# Fitting an antibody to the loops of a thioesterase

A site made mostly of loops poses an awkward chemical problem: a binder that covers it takes water away from exposed backbone and polar side chains, and must offer something in return. This site, on a thioesterase from unclassified Gammaproteobacteria, mixes such groups with scattered charges and small hydrophobic patches.

Target sequence: MGDPRTDLQNKIRGAIPISEAMQFSIEELGPLSIMVRAPLAPNVNIHGTGFAGSIYSIAVLAGWGLSMHIMDQLDMNGELVVSRAEIKYRAPVTGSIECRAVVGDAESREFQDNFNDTGKGRLSLTIEVGDAPQAVLSGTFYAVAKS

The binder is an antibody Fv with a heavy chain (HC) and a light chain (LC), each numbered sequentially.

Starting design: VH: DVQLQESGPSLVKPSQTLSLTCSVTGDPSTITLLSWIRKFPGNRLEYMGYVSYAGYAYYNPSLKSRISITRDTSKNQYYLDLNSVTTEDTATYYCANADWDYWGQGTLVTVSA VL: DIVLTQSPATLSVTPGNSVSLSCRASQSDDLLIHWYQQKSHESPRLLIKYDSKLESGIPSRFRGRGRGTRFRLSINSVETEDFGMYFCQQISLLPYTFGGGTKLEIK

Structure prediction before any mutation:
């Protein structure tokens, strides 16, 4: 039985090859929470700060990873996709790109119940980038049951 | 950790070019961009611009085309050139890193005939 | 440009008392503010980053907060070493801008 954090990280890197180029890592993984980190260097823009595309992608990976982790814990057999995302950049990211997401107990139960009842479940997540936060992604993650 | 230090002339004549150097020591690999800031008599601070390690520069529009910020990555040095100076450019000039937690000691430049 | 207005311009305080310094932005919510202390003949010292995050090595008597266009720096139980200039800076929109400063002096 492997470490769930390492297992999830390996799953993402295996399924999403660009995530290796970003050098992301899962630093914290709780039942309903995640923190991912990526170094600035491979994700730097010409201004010397975090590249907006990398910030978006790492934030989406945090949300996707947490949603997958919740599905695994609840034995939900489905496909997970991002259906909608909006990011607001409030200030430059000048160090490591750190993304955090949390899901409440009620939201998790509704996600599972809707999936069991209709074959479709969704999570609306807020992913915060940095401590300020310097950016905020609002994303909808959608699980569809396998036939 | 890094240390930043400004250097250059303390006196410049009107209409000439003010040229300053910011030298980076310690761990220069942590510098992804370097900003220049000046403080006028009377304690007003003005952000002048930055140059990234890659060489891309941003300039405050208030300085128009008078300003140039460059760098030499082999020497870990960053440069400020301000053209056509007047007495209103008399100020203490600082360099600072991207995170604003490291500043040079500042250098006073007086523009006087 | 975003204008930051600091008030009061000068604040006289007896050591041991607490103070609050104001910084107001001319427009836009979602701005992020840094706070600095600058003593005579010294460079600015970062105290508070991103409205409320205490910089490493800064005493816990310093506290920042912000909402909308209104930002404040509080100093609980002012010590003699706290006298000097205080500046706010917005770091969200280029060009970055600074407030005009508040001078904290002994009463």
């Amino acid at each position: 039985m492997g470490d769930p954090r390492t297992d999830l990280q390996n799953k993402i890197r295996g399924a999403i090859p660009i995530s290796e180029a970003m050098q992301f890592s899962i630093e914290e993984l709780g039942p309903l929470s995640i923190m991912v980190r990526a170094p600035l260097a491979p994700n730097v823009n010409i201004h010397g700060t975090g590249f907006a595309g990398s910030i978006y992608s790492i934030a989406v990976l945090a949300g996707w990873g947490l949603s997958m982790h919740i599905m695994d814990q609840l034995d939900m057999n489905g496909e997970l996709v991002v259906s909608r995302a909006e990011i607001k950049y409030r200030a430059p990211v000048t160090g490591s790109i750190e993304c955090r997401a949390v899901v409440g107990d009620a939201e998790s139960r509704e996600f599972q119940d809707n999936f069991n009842d209709t074959g479709k479940g969704r999570l609306s997540l807020t992913i915060e980038v940095g401590d300020a936060p310097q950016a905020v992604l609002s994303g909808t993650f959608y699980a569809v049951a396998k036939s | 950790d890094v240390q930043l230090q400004e250097s250059g002339p303390s006196l410049v004549k009107p209409s000439q070019t003010l040229s300053l150097t910011c030298s980076v020591t310690g761990d220069p690999s942590t510098i992804t961009l370097l900003s220049w800031i000046r403080k006028f008599p009377g304690n007003r601070l003005e952000y002048m611009g930055y140059v990234s390690y890659a060489g891309y520069a941003y300039y405050n529009p208030s300085l128009k085309s008078r300003i140039s910020i460059t760098r030499d990555t082999s020497k870990n040095q960053y440069y400020l050139d301000l053209n056509s100076v007047t007495t209103e450019d008399t100020a203490t000039y600082y360099c600072a890193n991207a995170d604003w937690d490291y500043w040079g000691q500042g250098t006073l430049v007086t523009v006087s005939a | 440009d975003i204008v930051l207005t600091q008030s009061p311009a000068t604040l006289s305080v007896t050591p041991g008392n607490s103070v609050s310094l104001s910084c107001r932005a001319s427009q836009s919510d979602d701005l992020l503010i840094h706070w600095y202390q600058q003593k005579s003949h010294e460079s600015p010292r970062l105290l508070i980053k991103y409205d409320s995050k205490l910089e490493s090595g800064i005493p816990s008597r310093f506290r920042g907060r912000g909402r909308g266009t209104r930002f404040r720096l509080s100093i609980n139980s002012v010590e003699t070493e706290d006298f000097g200039m205080y500046f706010c800076q917005q770091i969200s929109l280029l060009p970055y801008t600074f407030g005009g400063g508040t001078k904290l002096e002994i009463k």

All structures and outcomes here are computed predictions, not measurements. Each candidate is compared with the parent sequence, meaning the best design so far.

## 1. HC position 99

Serine in place of HC Asp99, in CDR-H3, is expected to enhance affinity. Both side chains hydrogen-bond to target Thr94. Serine may make that bond more cheaply, since a hydroxyl is easier to desolvate than a carboxylate. The swap is carried forward.

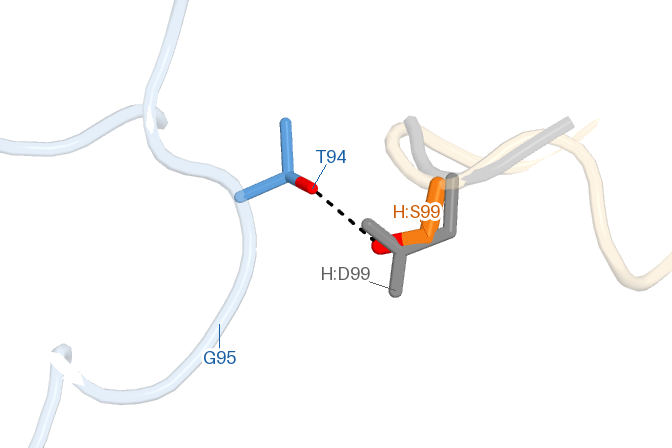
Serine (orange) in place of HC Asp99 (gray), with target Thr94 and Gly95 (blue). Only one of the repeated predictions is pictured each time, with dashes for its possible hydrogen bonds; the discussion ignores those that don't recur across predictions.

## 2. HC position 98 and LC position 96

Proline in place of HC Ala98, together with phenylalanine in place of LC Tyr96, is predicted to be beneficial. Proline rests against target Thr94 as alanine does, and either CDR-L3 ring only grazes target Pro92, so the contacts do not explain the gain. Proline might stiffen CDR-H3, but neither swap can be credited alone. Both are kept.

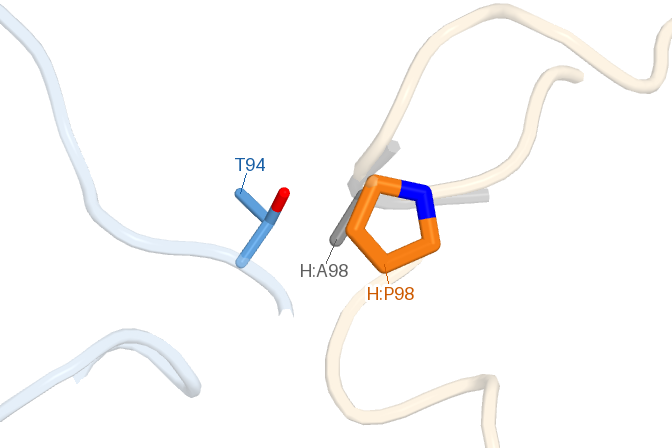
Proline in place of HC Ala98, with target Thr94.

## 3. HC position 32 and LC position 53

This candidate puts isoleucine in place of HC Thr32 and phenylalanine in place of LC Lys53, and is expected to reduce affinity sharply. In the parent sequence, the CDR-H1 threonine hydrogen-bonds to the backbone of target Gly48, while the CDR-L2 lysine lies against target Asp131. Hydrophobic replacements may suit these polar partners poorly, but the complex cannot be modelled reliably enough to say. Neither swap is kept.

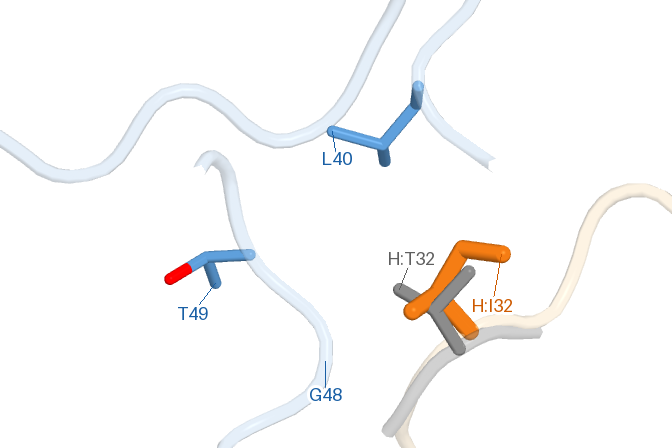
Isoleucine in place of HC Thr32, with target Leu40, Gly48 and Thr49.

## 4. HC position 32

On its own, asparagine in place of HC Thr32 is predicted to be deleterious. It touches target Leu40 and Gly48 but lacks threonine's hydrogen bond to the Gly48 backbone. Its amide probably has the wrong reach, which may contribute to the loss in this background. Threonine stays.

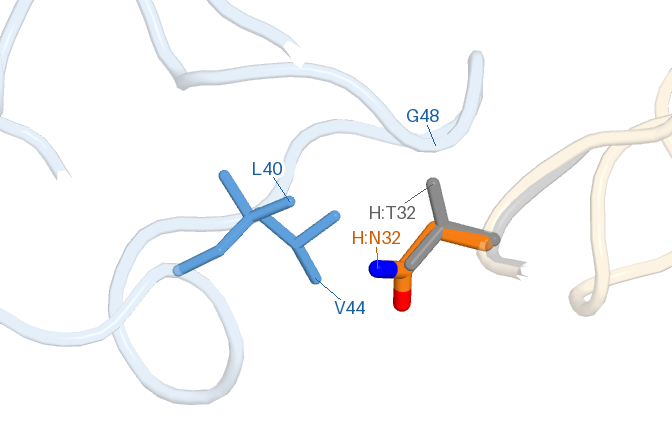
Asparagine in place of HC Thr32, with target Leu40, Val44 and Gly48.

## 5. HC position 33 and LC position 95

With phenylalanine in place of HC Leu33 and glutamine in place of LC Pro95, affinity is expected to rise. In CDR-H1, leucine meets only target Gly48, whereas the broader ring also reaches Thr49 and Thr94, bridging separate target loops. LC position 95, in CDR-L3, makes no lasting contact either way.

Elsewhere, LC Leu94 settles against target His47, while LC Asp30 and Leu32 lose touch with target Arg90 and Ala132, respectively. The ring is a tempting explanation, but removing proline could also let CDR-L3 adjust. Both swaps join the parent sequence.

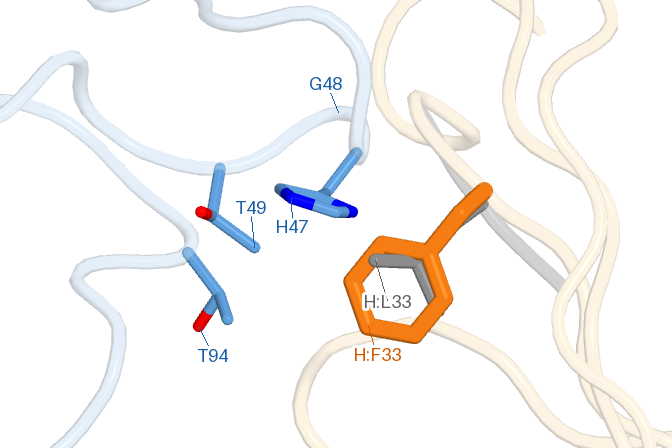
Phenylalanine in place of HC Leu33, with target His47, Gly48, Thr49 and Thr94.

## 6. HC position 32 and LC position 91

Leucine in place of HC Thr32, paired with methionine in place of LC Ile91, is expected to reduce affinity. Leucine still covers target Leu40 and Gly48, but the backbone hydrogen bond is gone. Methionine, in CDR-L3, presses on target Ala91, which isoleucine only brushes.

HC Tyr53 gains contact with target Val44 and Gly48, and LC Phe96 with target Pro92, while LC Ser92 loses its bond to the target Arg90 backbone. Extra packing apparently does not make up for what is lost, and the pair is dropped.

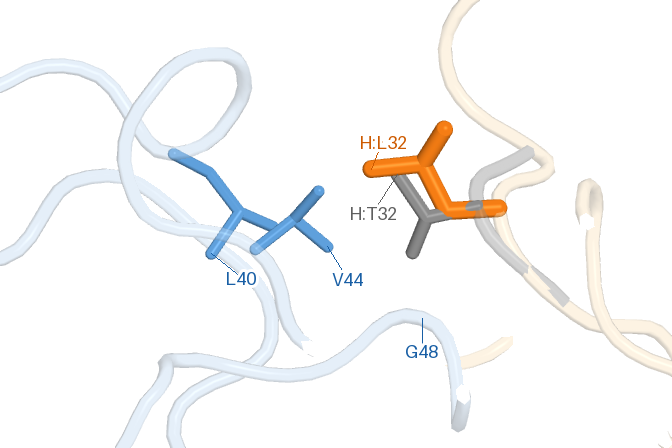
Leucine in place of HC Thr32, with target Leu40, Val44 and Gly48.

## 7. HC position 32 and LC position 91

Asparagine in place of HC Thr32, now with valine in place of LC Ile91, is predicted to be neutral. The bond to target Gly48 again disappears, and valine, like isoleucine, only skims target Ala91 and Pro92. These contacts do not explain why asparagine is tolerated here, though both the partner swap and the background differ from candidate 4. The parent sequence stands.

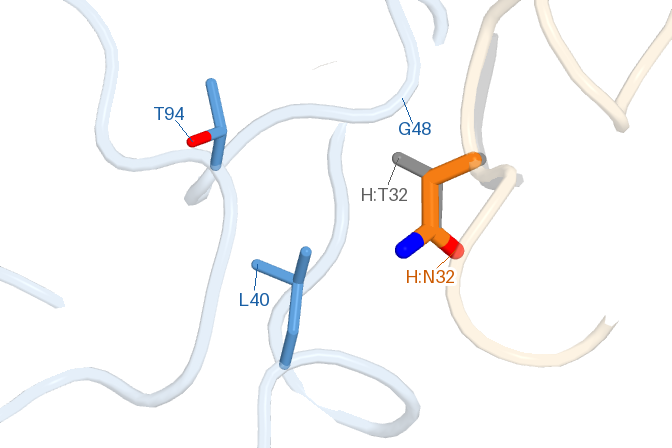
Asparagine in place of HC Thr32, with target Leu40, Gly48 and Thr94.

## 8. HC position 50

Histidine in place of HC Tyr50, in CDR-H2, is expected to reduce affinity. Tyrosine both leans on target His47 and hydrogen-bonds to it, while histidine hardly reaches it. HC Tyr56 also loses contact with that residue, suggesting that the shorter side chain loosens the surrounding fit. Tyrosine is retained.

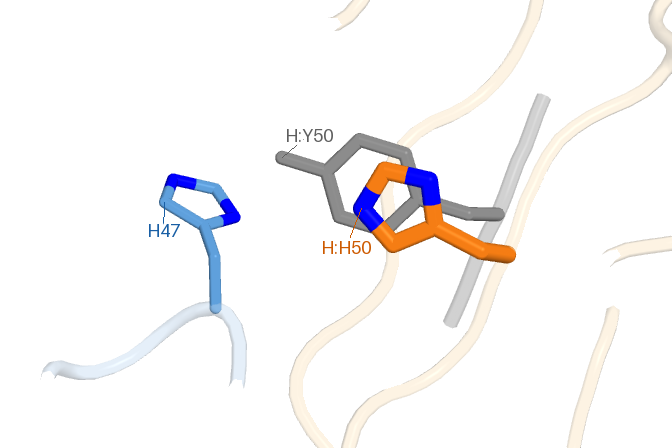
Histidine in place of HC Tyr50, with target His47.

## 9. LC positions 30 and 50

Tryptophan in place of LC Asp30 and valine in place of LC Tyr50 are together predicted to be strongly deleterious. The CDR-L1 aspartate forms a salt bridge with target Lys88, and the CDR-L2 tyrosine lies across target Ala132 and Gln134, hydrogen-bonding to the latter. Neither replacement offers the same chemistry. No dependable binding geometry emerges, the blame cannot be divided, and both are discarded.

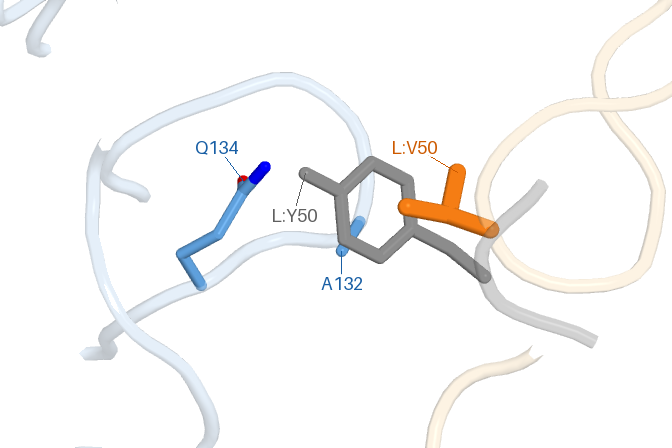
Valine in place of LC Tyr50, with target Ala132 and Gln134.

## 10. LC position 91

Taken alone, valine in place of LC Ile91 is expected to leave affinity about unchanged. Both residues sit at the margin of target Ala91 and Pro92, so trimming a carbon probably costs little. This also weakens the idea that valine offsets asparagine in candidate 7. Isoleucine remains.

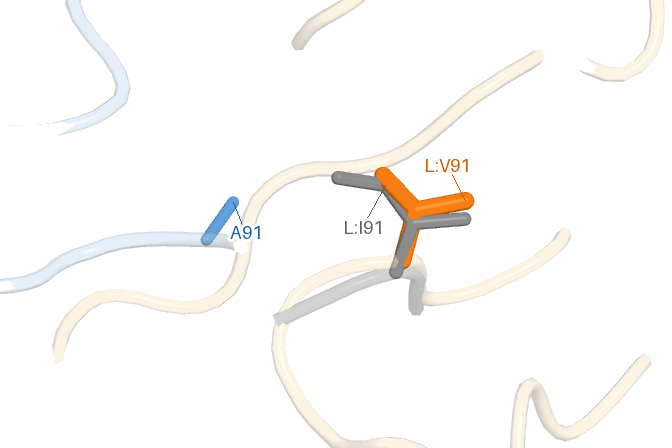
Valine in place of LC Ile91, with target Ala91.

## 11. LC position 50

Arginine in place of LC Tyr50 is expected to reduce affinity greatly. The ring that covers target Ala132 and Gln134 is removed, and again the antibody cannot be placed with confidence. A flexible cation seems no substitute for tyrosine, even with target Asp131 nearby. The swap is set aside.

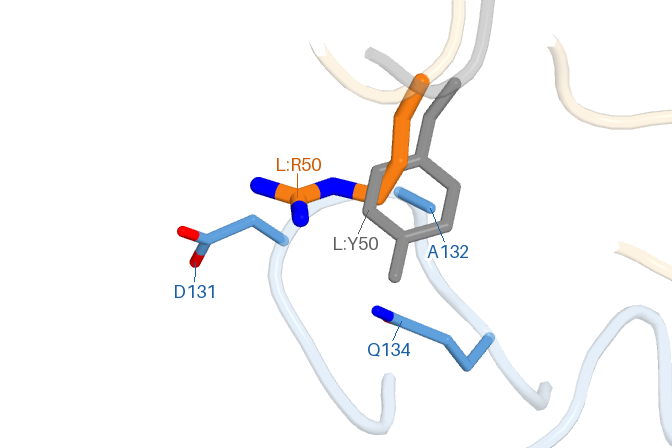
Arginine in place of LC Tyr50, with target Asp131, Ala132 and Gln134.

## 12. HC position 99

Valine in place of HC Ser99 is predicted to be highly deleterious. It touches target Thr94, but its side chain cannot hydrogen-bond. New contacts of HC Thr32, LC Leu32 and LC Phe96 with target Val44, Ala132 and Pro92, respectively, do not compensate. Alongside the aspartate result, this suggests a preference for an uncharged hydrogen-bonding group. Serine stays.

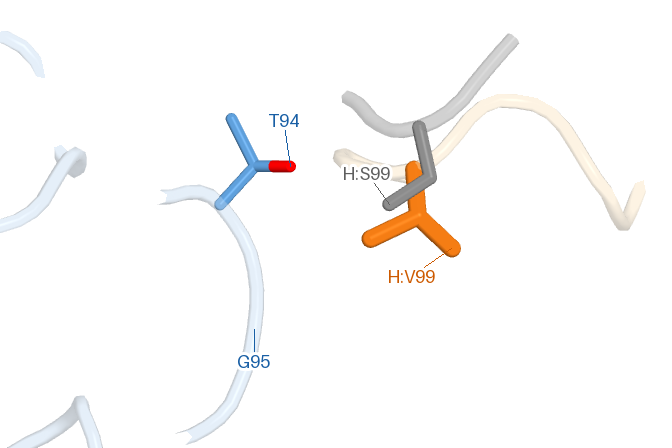
Valine in place of HC Ser99, with target Thr94 and Gly95.

## 13. HC positions 33 and 52

With histidine in place of HC Phe33 and glycine in place of HC Ser52, affinity is expected to fall. Histidine trades phenylalanine's broad packing for a hydrogen bond to the backbone of target His47. Glycine, in CDR-H2, gives up serine's bond to the target Ile46 backbone and most of its contact with His47.

LC Lys53 and Leu94 also part from target Asp131 and His47, respectively, although LC Asp30 regains target Arg90. Either swap could be responsible, and neither is kept.

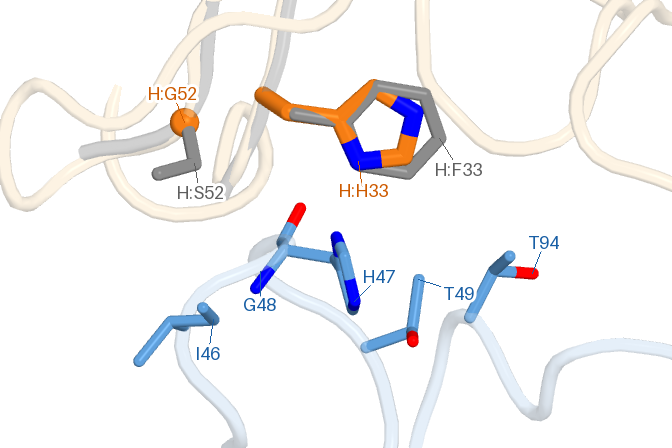
Histidine in place of HC Phe33 and glycine in place of HC Ser52, with target Ile46, His47, Gly48, Thr49 and Thr94.

## 14. LC position 91

Leucine in place of LC Ile91 is predicted to be neutral. It sits more firmly on target Ala91, while LC Phe96 meets target Pro92 and LC Asp30 meets target Arg90. However, LC Asp30 loses its salt bridge to target Lys88, and LC Ser92 its bond to the target Arg90 backbone. Gains and losses may cancel, and the parent sequence is unchanged.

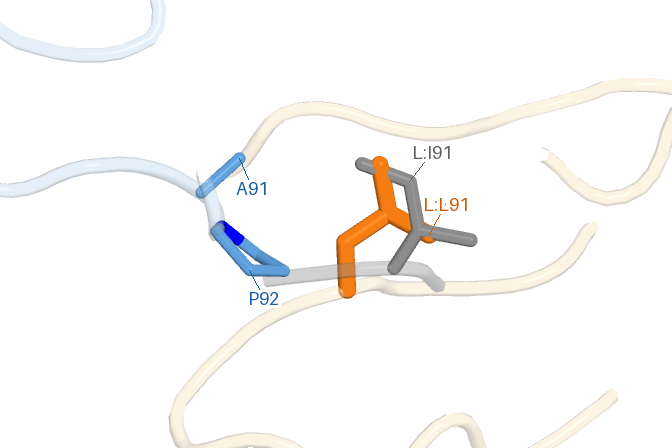
Leucine in place of LC Ile91, with target Ala91 and Pro92.

## 15. HC position 50 and LC position 94

Isoleucine in place of HC Tyr50, combined with methionine in place of LC Leu94, is expected to reduce affinity severely. Both original residues hold target His47, with tyrosine adding a hydrogen bond. The replacements merely graze it, and methionine only brushes target Pro92. A weaker grip on His47 is the likely cause, consistent with candidate 8, though each swap's share is unknown. Both are dropped.

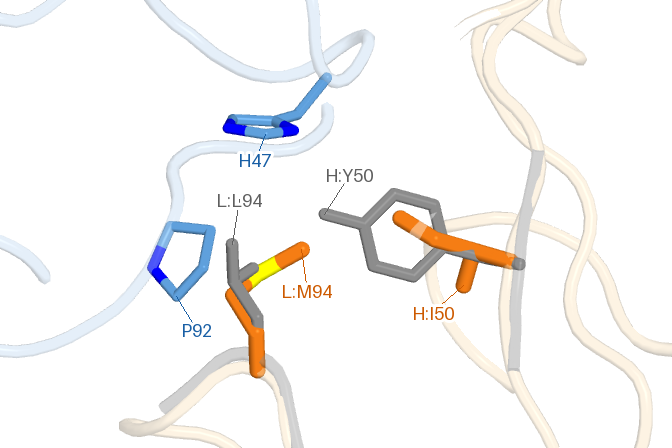
Isoleucine in place of HC Tyr50 and methionine in place of LC Leu94, with target His47 and Pro92.

## What this target wants from a binder

Candidate 5 is the best overall, carrying HC Phe33, Pro98 and Ser99 with LC Gln95 and Phe96. Its interface is modelled with confidence and predicted to be far better than the starting one.

Final design: VH: DVQLQESGPSLVKPSQTLSLTCSVTGDPSTITFLSWIRKFPGNRLEYMGYVSYAGYAYYNPSLKSRISITRDTSKNQYYLDLNSVTTEDTATYYCANPSWDYWGQGTLVTVSA VL: DIVLTQSPATLSVTPGNSVSLSCRASQSDDLLIHWYQQKSHESPRLLIKYDSKLESGIPSRFRGRGRGTRFRLSINSVETEDFGMYFCQQISLLQFTFGGGTKLEIK

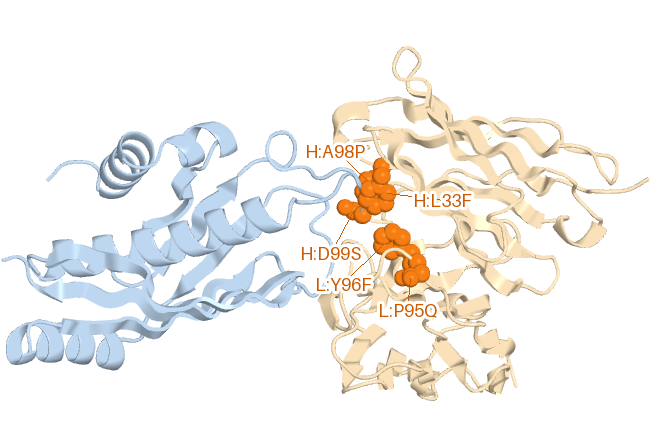
The final complex, with the target pale blue, the binder pale orange and side chains that differ from the start as orange spheres.

The predictions favor well-placed hydroxyls supported by aromatic packing. Single swaps make the clearest case for HC Tyr50 at target His47, LC Tyr50 at target Ala132 and Gln134, and small, uncharged HC Ser99 at target Thr94. Threonine is the preferred HC residue 32 against target Gly48, although asparagine is tolerated in one setting.

Paired swaps give less direct support to a hydrophobic ring at HC 33, proline at HC 98, serine at HC 52 and leucine at LC 94. LC 91 accepts isoleucine, valine or leucine about equally, and the salt bridge to target Lys88 appears negotiable.

Above all, the predictions argue against replacing either Tyr50, or trading the hydroxyls at HC 32 and 99 for hydrophobic bulk, even when the exchange adds contacts elsewhere.